# Mutating an antibody Fv against the flagellar assembly factor FliW

The target is FliW, a flagellar assembly factor from the bacterium Carboxydothermus hydrogenoformans. The site considered here spans strands, loops and a short stretch of helix, and it mixes hydrophobic side chains with polar and charged ones.

Target sequence: MFILRLFSPAFGEIEADESQIFSFPEGLPGFSHLKKFLLIRHRDNSPFFFLIAIDEPEIYFILIEPSRLLADYHVELSCEQQGLLHLSEETPVLSLNIVRIPPEAKEMIINLKAPVVFNLQEKIARQIILDADYPVRYPIPLSKVKEKADAGTK

Starting Fv: VH: QVQLQQSGPGLVKPSQTLSLTCAISGDSVSSYSAAWNWIRQSPSRGLEWLGRTYYRSKWYNDYAESVKSRITINPDTSKNQFSLQLNSVTPEDTAVYYCARDIYESGFWYGAFDIWGQGTMVTVSS VL: DIQMTQSPSSLSASVGDRVTITCRTSQSISSYLNWYQQKPGKAPKLLIYAASSLQSGVPSRFSGSGSGTDFTLTISSLQPEDFATYYCQQSYTFGQGTKVEIK

Modelled complex:
């Protein structure tokens, strides 16, 4: 098991193990050349994660696990999408959504249409555009996120 | 409030270099939230994406395979503009050329061109 | 390569008509589908992004729907200013266009 060490302007020096590294065969939209990312949780019990480009660590994304906030949100992948991620019925999967928190805004914006889906066994991931008619910009009050985060810390 | 203003000659001789410039107002060519594209339109080919440039800690370029060997797109941060150079043109390069912005916000990239320049008709003829 | 085919290539309709334009892609889209309007002598104008999201400043009579390989642009009540050619676009590929003519 190798320890990854890198520097990010946003996070400073980071130490992480190999199990936190994911291959993105097609990169992310707009960053097709960035093929490897480090996934780290913001804090214990936080719903937030950071996805940091290993080759360009100044580039990162904020992700949220939507199950803590949106009970009716369901990620259903087509057979083609499952194939692109090498998924079978028993493959452990993590689905996270990219968020943006505008400066001074009281709301967080979630991309519910296009979750980032992680194959936890093969360590590959993709941003997948769902067939379901979810919004690409879904606002949610930061106060609701803080309440859920505080409740989860116990 | 973001506007794109194109300039450059409308007539180019075969085998010469087509050169166009797109000036940006209301945004920065080095903005982390945008990418800067060239797209052309002709009756025979329709709308055709040619390439883009954008800044994310360093400059990146992506070019369409069909023109990759002949195209260069350069940013100019001091003038807040970006250019198109297409080498060795033929009459098949006759088109209306547009510059366009796509929105590019950290995971919220839609691949959509939301602001366009006015267009420049370029004729390649002897 | 993604190939995109719009239907119909052209249509004629009266003011007030409901107009539907379809876009079919050669494979399921891993990128967002977008719609544009272009009037003669003008640059294209973004109408719909991500299949169904209305761009700011676009009238609510325009709507988009669809998923996978089949997408539609709908104009619920055609207006005289809607005479134009409409394009779908995915990634860096554009459809061939649909010309809407007012009777």
């Amino acid at each position: 098991m190798f320890i990854l060490r890198l520097f990010s302007p946003a996070f400073g020096e980071i130490e992480a193990d190999e199990s936190q590294i994911f291959s993105f065969p097609e990169g992310l939209p707009g960053f097709s050349h960035l093929k490897k990312f480090l996934l780290i949780r913001h804090r214990d019990n936080s719903p937030f994660f950071f996805l940091i480009a290993i080759d360009e660590p100044e580039i990162y994304f904020i992700l949220i696990e939507p199950s803590r906030l949106l009970a009716d949100y369901h990620v259903e992948l087509s057979c083609e999408q499952q194939g692109l991620l090498h998924l079978s019925e028993e493959t452990p999967v993590l689905s996270l959504n990219i968020v943006r928190i505008p400066p001074e805004a009281k709301e967080m914006i979630i991309n519910l249409k296009a979750p980032v889906v992680f194959n936890l066994q093969e360590k590959i991931a993709r941003q997948i555009i769902l067939d379901a008619d979810y919004p690409v910009r879904y606002p949610i009050p930061l106060s609701k996120v803080k309440e859920k985060a505080d409740a989860g810390t116990k | 409030q973001v506007q794109l203003q194109q300039s450059g000659p409308g007539l180019v001789k075969p085998s010469q270099t087509l050169s166009l410039t797109c000036a940006i107002s209301g945004d920065s060519v080095s903005s982390y939230s945008a990418a800067w594209n060239w797209i052309r339109q002709s009756p025979s080919r329709g709308l055709e994406w040619l390439g883009r440039t954008y800044y994310r800690s360093k400059w990146y370029n992506d070019y369409a395979e069909s023109v990759k060997s002949r195209i260069t797109i350069n940013p100019d941060t001091s003038k807040n503009q970006f250019s198109l150079q297409l080498n060795s043109v033929t009459p098949e390069d006759t088109a209306v050329y547009y510059c366009a912005r796509d929105i590019y916000e950290s995971g919220f990239w839609y691949g959509a061109f939301d602001i366009w320049g006015q267009g420049t008709m370029v004729t390649v003829s002897s | 390569d993604i190939q995109m085919t719009q239907s119909p290539s052209s249509l004629s309709a009266s003011v007030g008509d409901r107009v539907t334009i379809t876009c079919r892609t050669s494979q399921s889209i891993s990128s967002y589908l977008n719609w544009y309007q272009q009037k003669p002598g003008k640059a294209p104008k973004l109408l719909i992004y991500a299949a169904s999201s209305l761009q700011s400043g676009v009238p609510s009579r325009f709507s988009g729907s669809g998923s996978g390989t089949d997408f539609t642009l709908t104009i619920s009540s055609l207006q005289p200013e809607d005479f134009a050619t409409y394009y779908c676009q995915q990634s860096y590929t554009f459809g061939q266009g649909t010309k809407v003519e007012i009777k």

The structures are predictions and the binding outcomes are computed from their interfaces, so neither is measured. Binder residues carry the prefix VH or VL and are numbered sequentially along each chain, without an antibody numbering scheme. Unprefixed residues belong to FliW. Each mutant is made from, and compared with, the best design so far, called the working design.

## VH F108S

VH F108S, in CDR-H3, comes out ahead of the starting Fv in the prediction. The starting Fv cannot be placed on FliW with confidence, so the phenylalanine has no reliable contacts to compare. The serine only grazes I98, N111 and Q127. Since it contributes so little directly, the gain may come from removing a bulky ring that suits this partly polar spot poorly. The mutant becomes the working design.

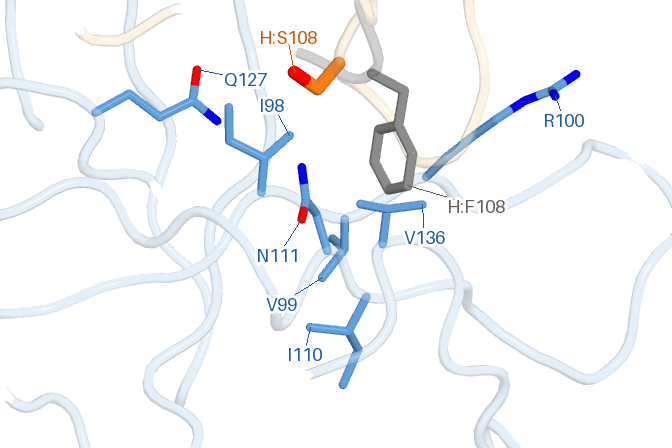
VH F108S is shown with the old side chain in gray, the new one in orange and FliW residues, including I98, N111 and Q127, in blue. Here and below, any dashes link polar atoms that lie close in one sampled model; the discussion ignores those that don't recur across predictions.

## VH S108N

At the same position, VH S108N is predicted to boost binding. Where serine merely brushes the surface, asparagine rests against N111 and forms a hydrogen bond with it. Its longer side chain, ending in an amide that can both donate and accept hydrogen bonds, plausibly makes a better partner for the target's amide. The gain comes despite two lost hydrogen bonds, from VL S30 to the Q127 backbone and from VL S52 to D133. VH N108 is carried forward.

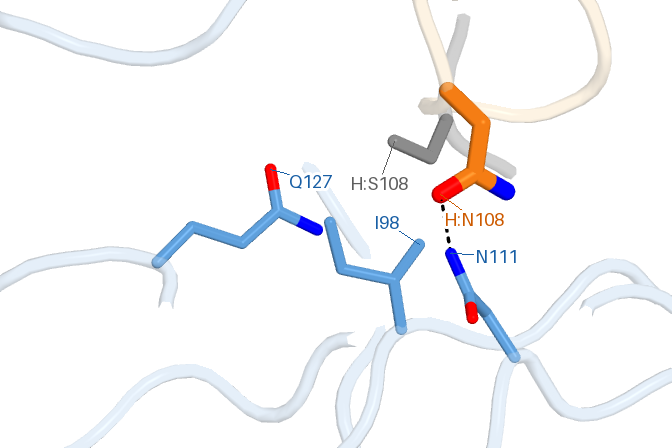
VH S108N is shown beside FliW I98, N111 and Q127.

## VH N108D/VL S30T

Pairing VH N108D with the CDR-L1 mutation VL S30T leaves predicted binding about the same. Aspartate keeps the hydrogen bond to N111 and now lies against I98. Threonine, like the serine it replaces, only skims P29, Q127 and I129. New contacts elsewhere, including a salt bridge from VH K58 to E56, bring no net advantage, and the working design is unchanged.

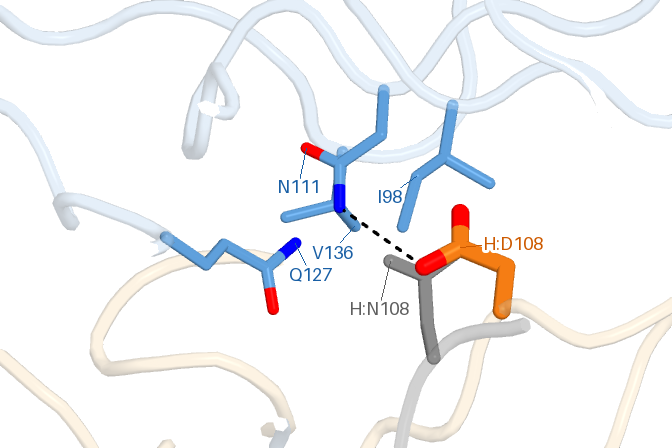
VH N108D appears with FliW I98, N111, Q127 and V136.

## VH N108D/Y110F

The CDR-H3 mutant VH N108D/Y110F comes out roughly level with the working design in the prediction. Aspartate again hydrogen-bonds to N111, while sitting against it and I98. At VH 110, phenylalanine leans on V136 just as tyrosine does, suggesting that the ring suffices for this contact. Both mutations largely preserve existing interactions, and neither is adopted here.

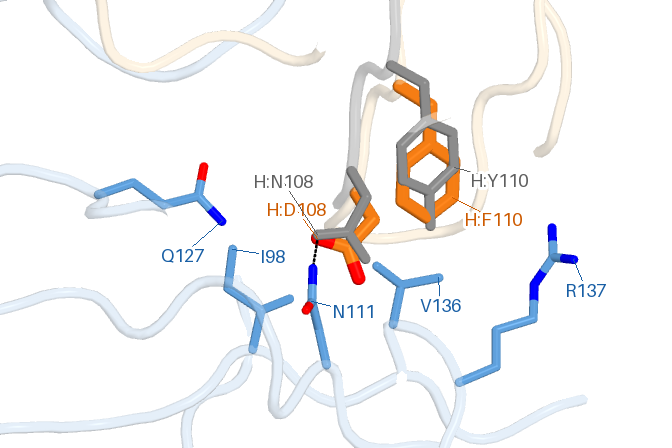
VH N108D/Y110F is drawn with FliW I98, N111, V136 and R137.

## VH S106A/G107E

VH S106A/G107E, also in CDR-H3, is computed to be unfavorable. The original serine and glycine make only glancing contact with the strand residues F61, I98, V99 and R100. In the mutant, alanine meets N111, while glutamate presses on V99 and R100 and forms a salt bridge with the latter. However, VH E105 loses its salt bridge to R137. That loss, or the reduced backbone freedom on replacing glycine, may outweigh the new contacts, though the two mutations cannot be judged separately. Both are dropped.

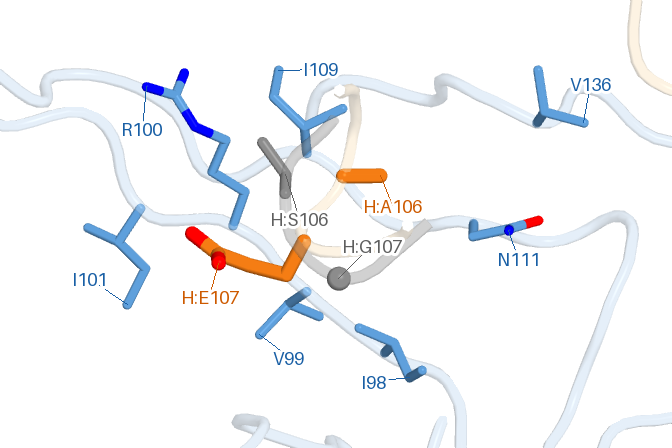
VH S106A/G107E is shown among FliW I98, V99, R100 and N111.

## VH E105D/N108D

VH E105D/N108D is expected neither to help nor to hurt. The pose shifts, and the shortened acid at VH 105 trades its salt bridge with R137 for one with R100. VH D108 pairs with both arginines but lacks the asparagine's hydrogen bond to N111. These exchanges appear to cancel, so the working design stays as it is.

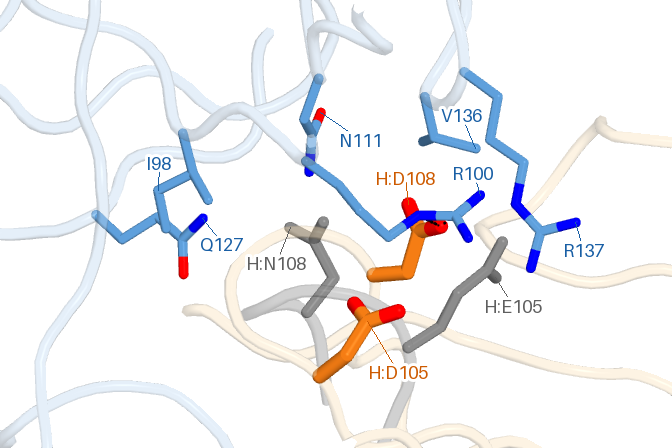
VH E105D/N108D is shown with FliW R100, N111 and R137.

## VH N108D/VL S30N

The combination VH N108D/VL S30N is predicted to boost binding. Aspartate retains the packing and hydrogen bond with N111 and adds a salt bridge to R100. At VL 30, serine's faint contacts give way to hydrogen bonds from asparagine to the backbone of Q127 and I129. VL Y32 also settles against V136. Because VH N108D brings no gain in its earlier pairings, the benefit probably depends on VL N30, alone or together with the aspartate. Both mutations enter the working design.

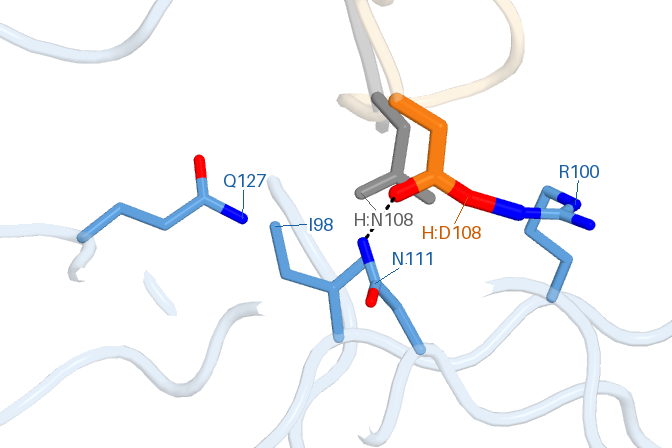
VH N108D is drawn beside FliW I98, R100, N111 and Q127.

## VH Y54F/VL N30S

VH Y54F/VL N30S comes out behind in the prediction. In CDR-H2, the tyrosine has no consistent target contact, whereas phenylalanine lies against F31. The restored VL serine keeps the backbone hydrogen bond to Q127 but loses the one to I129. The pose also shifts, separating VH R56 from F31, VH S57 from E56 and VH Y60 from H33 as other contacts form. Either mutation could be responsible for the setback, and neither is kept.

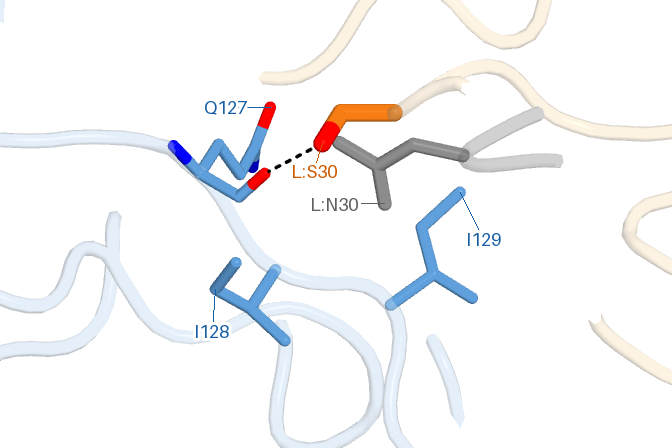
VL N30S is shown next to FliW Q127, I128 and I129.

## VH W109F/VL N30S

With VH W109F/VL N30S, computed binding is essentially unchanged. The CDR-H3 tryptophan rests on P29 and G30, while the smaller phenylalanine contacts F31 in a shifted pose. VL S30 again bonds to the backbone of Q127 alone, and the same CDR-H2 contacts disappear as in the preceding mutant. Those shared losses therefore do not by themselves explain that mutant's decline. The working design is retained.

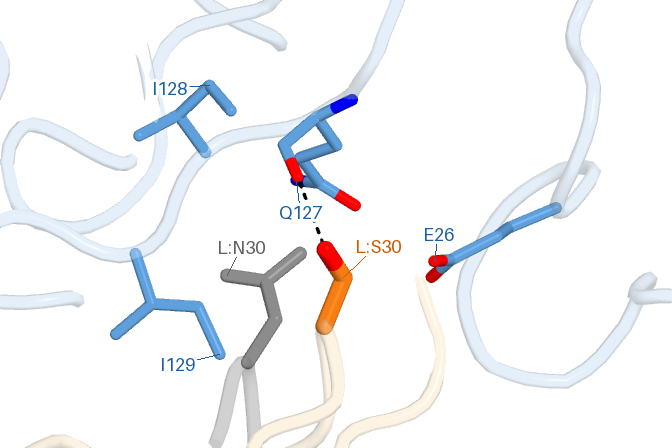
VL N30S appears with FliW E26, Q127, I128 and I129.

## VH G107E/D108N/VL N30S

The triple mutant VH G107E/D108N/VL N30S is expected to hurt binding. Glutamate lies against F61, which glycine only brushes, placing a charge beside a hydrophobic ring without a salt bridge. VH N108 keeps the hydrogen bond to N111 but gives up the ion pair with R100. VL S30 touches I129 without the asparagine's backbone hydrogen bonds. Any of these changes may contribute, although both mutants containing VH G107E fall behind, which casts suspicion on that mutation. The mutant is set aside.

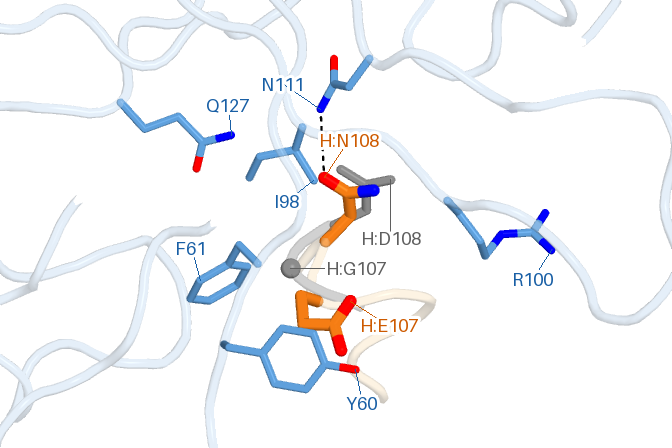
VH G107E/D108N is drawn with FliW F61, I98, R100 and N111.

## VL N30R

On its own, VL N30R is predicted to diminish binding slightly. Arginine reaches E26 and forms a salt bridge, but the hydrogen bonds to the Q127 and I129 backbone are lost, and its positive charge comes close to R126. The new ion pair seems not quite to repay these costs, so VL N30 stays.

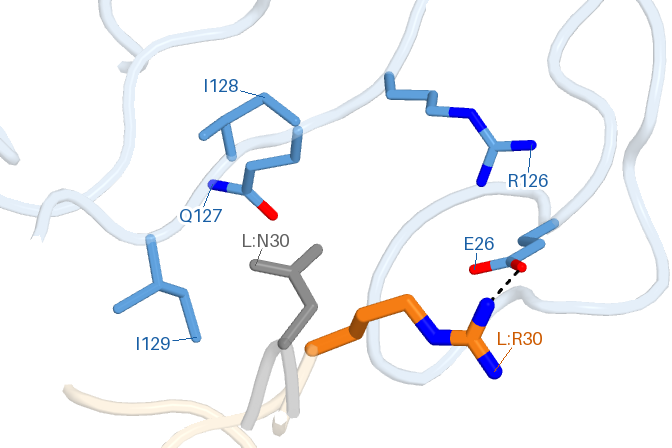
VL N30R is shown with FliW E26, R126, Q127 and I129.

## VH Y104L/VL N30S

VH Y104L/VL N30S comes out slightly ahead in the prediction. In CDR-H3, tyrosine sits against G30, whereas leucine meets F31, a natural partner for a hydrophobic side chain. VL S30 exchanges the asparagine's backbone bonds for a hydrogen bond to E26.

The pose shifts as well. VH R52 bonds to the G30 backbone, VH Y54 joins leucine on F31 and VH S57 contacts P9, replacing earlier CDR-H2 contacts with F31, E56 and H33. Better packing around F31 is a plausible source of the small gain, though the leucine is not tested alone. Both mutations are carried forward.

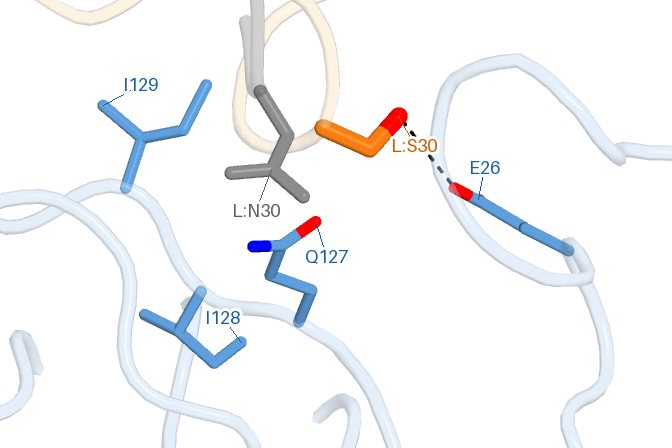
VL N30S is drawn beside FliW E26, Q127, I128 and I129.

## VH L104Y/S106E

VH L104Y/S106E is computed to be unfavorable. The restored tyrosine contacts F31, as leucine does. At VH 106, serine's light touch on F61, I98 and V99 is replaced by a glutamate that lies along R100 and hydrogen-bonds to the I101 backbone. Meanwhile, CDR-H2 loses contacts with P9 and E58 and gains others with E56 and Y60. The local contacts do not explain the decline, which may reflect this wider rearrangement. Neither mutation is kept.

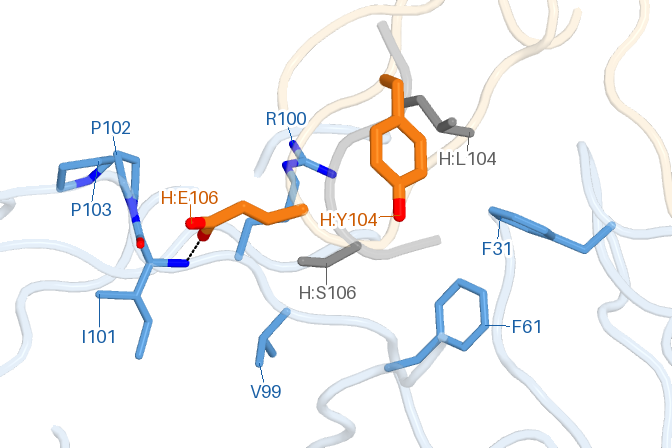
VH L104Y/S106E appears with FliW F31, F61, R100 and I101.

## VH S33D/L104Y

For VH S33D/L104Y, the prediction shows little change. In CDR-H1, serine has no stable target contact, while aspartate forms a salt bridge with R100. Tyrosine again takes leucine's place on F31. VH Y110, however, loses its hydrogen bond to the V136 backbone and its contact with R137. Gains and losses appear to balance, and the working design stands.

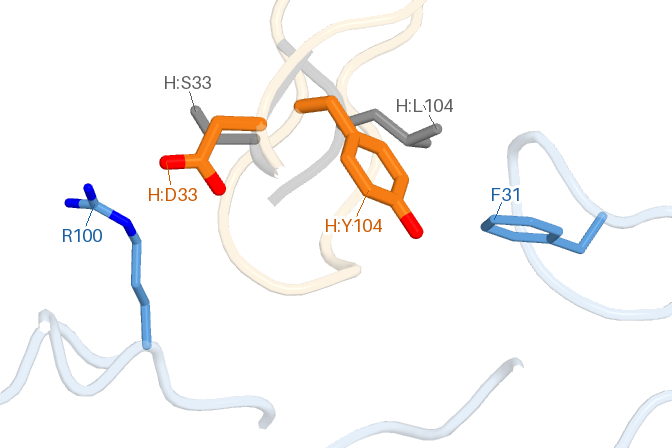
VH S33D/L104Y is shown with FliW F31 and R100.

## The final design, VH Y104L/F108D

The best design overall is the one produced by VH Y104L/VL N30S. Since VL 30 has returned to serine, it differs from the starting Fv only by VH Y104L/F108D. It comes out far ahead of the start in the prediction, and its interface is modelled with moderate confidence.

Final Fv: VH: QVQLQQSGPGLVKPSQTLSLTCAISGDSVSSYSAAWNWIRQSPSRGLEWLGRTYYRSKWYNDYAESVKSRITINPDTSKNQFSLQLNSVTPEDTAVYYCARDILESGDWYGAFDIWGQGTMVTVSS VL: DIQMTQSPSSLSASVGDRVTITCRTSQSISSYLNWYQQKPGKAPKLLIYAASSLQSGVPSRFSGSGSGTDFTLTISSLQPEDFATYYCQQSYTFGQGTKVEIK

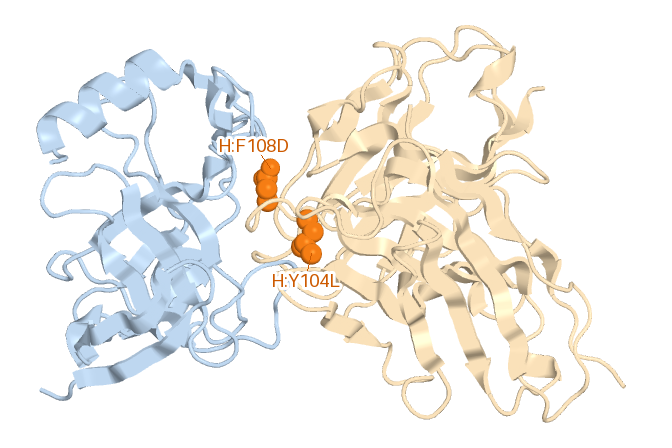
The final complex shows FliW in pale blue and the Fv in pale orange, with the VH Y104L/F108D side chains as orange spheres.

## What FliW wants from a binder

The predictions most clearly favor a compact polar side chain at VH 108 that can hydrogen-bond to N111. Asparagine and aspartate both serve, serine does less well, and phenylalanine is best avoided. Around it, the favored CDR-H3 has a hydrophobic residue at VH 104 against F31, with leucine perhaps marginally preferable to tyrosine, and an acid at VH 105 facing R100 and R137. Aromatic rings at VH 109 and VH 110 cover the loop from P29 to F31 and the surface at V136, respectively.

In the final model, CDR-H2 extends the interface through VH R52 at G30, VH Y54 at F31, VH R56 at I59, and VH K58 and VH Y60 at E58. VL Y32 meets N111, A114 and I129, VL Y49 and VL A50 rest on V136, and VL S52 bonds to D133. At VL 30, the predictions accommodate a small hydrogen-bonding residue, serine or asparagine, while arginine falls slightly behind asparagine.

The predictions also favor keeping VH S106 and VH G107, since every mutant with glutamate at either position falls behind, although each carries other mutations too. An added salt bridge does not reliably improve predicted binding at this site, and it should be weighed against the contacts it displaces.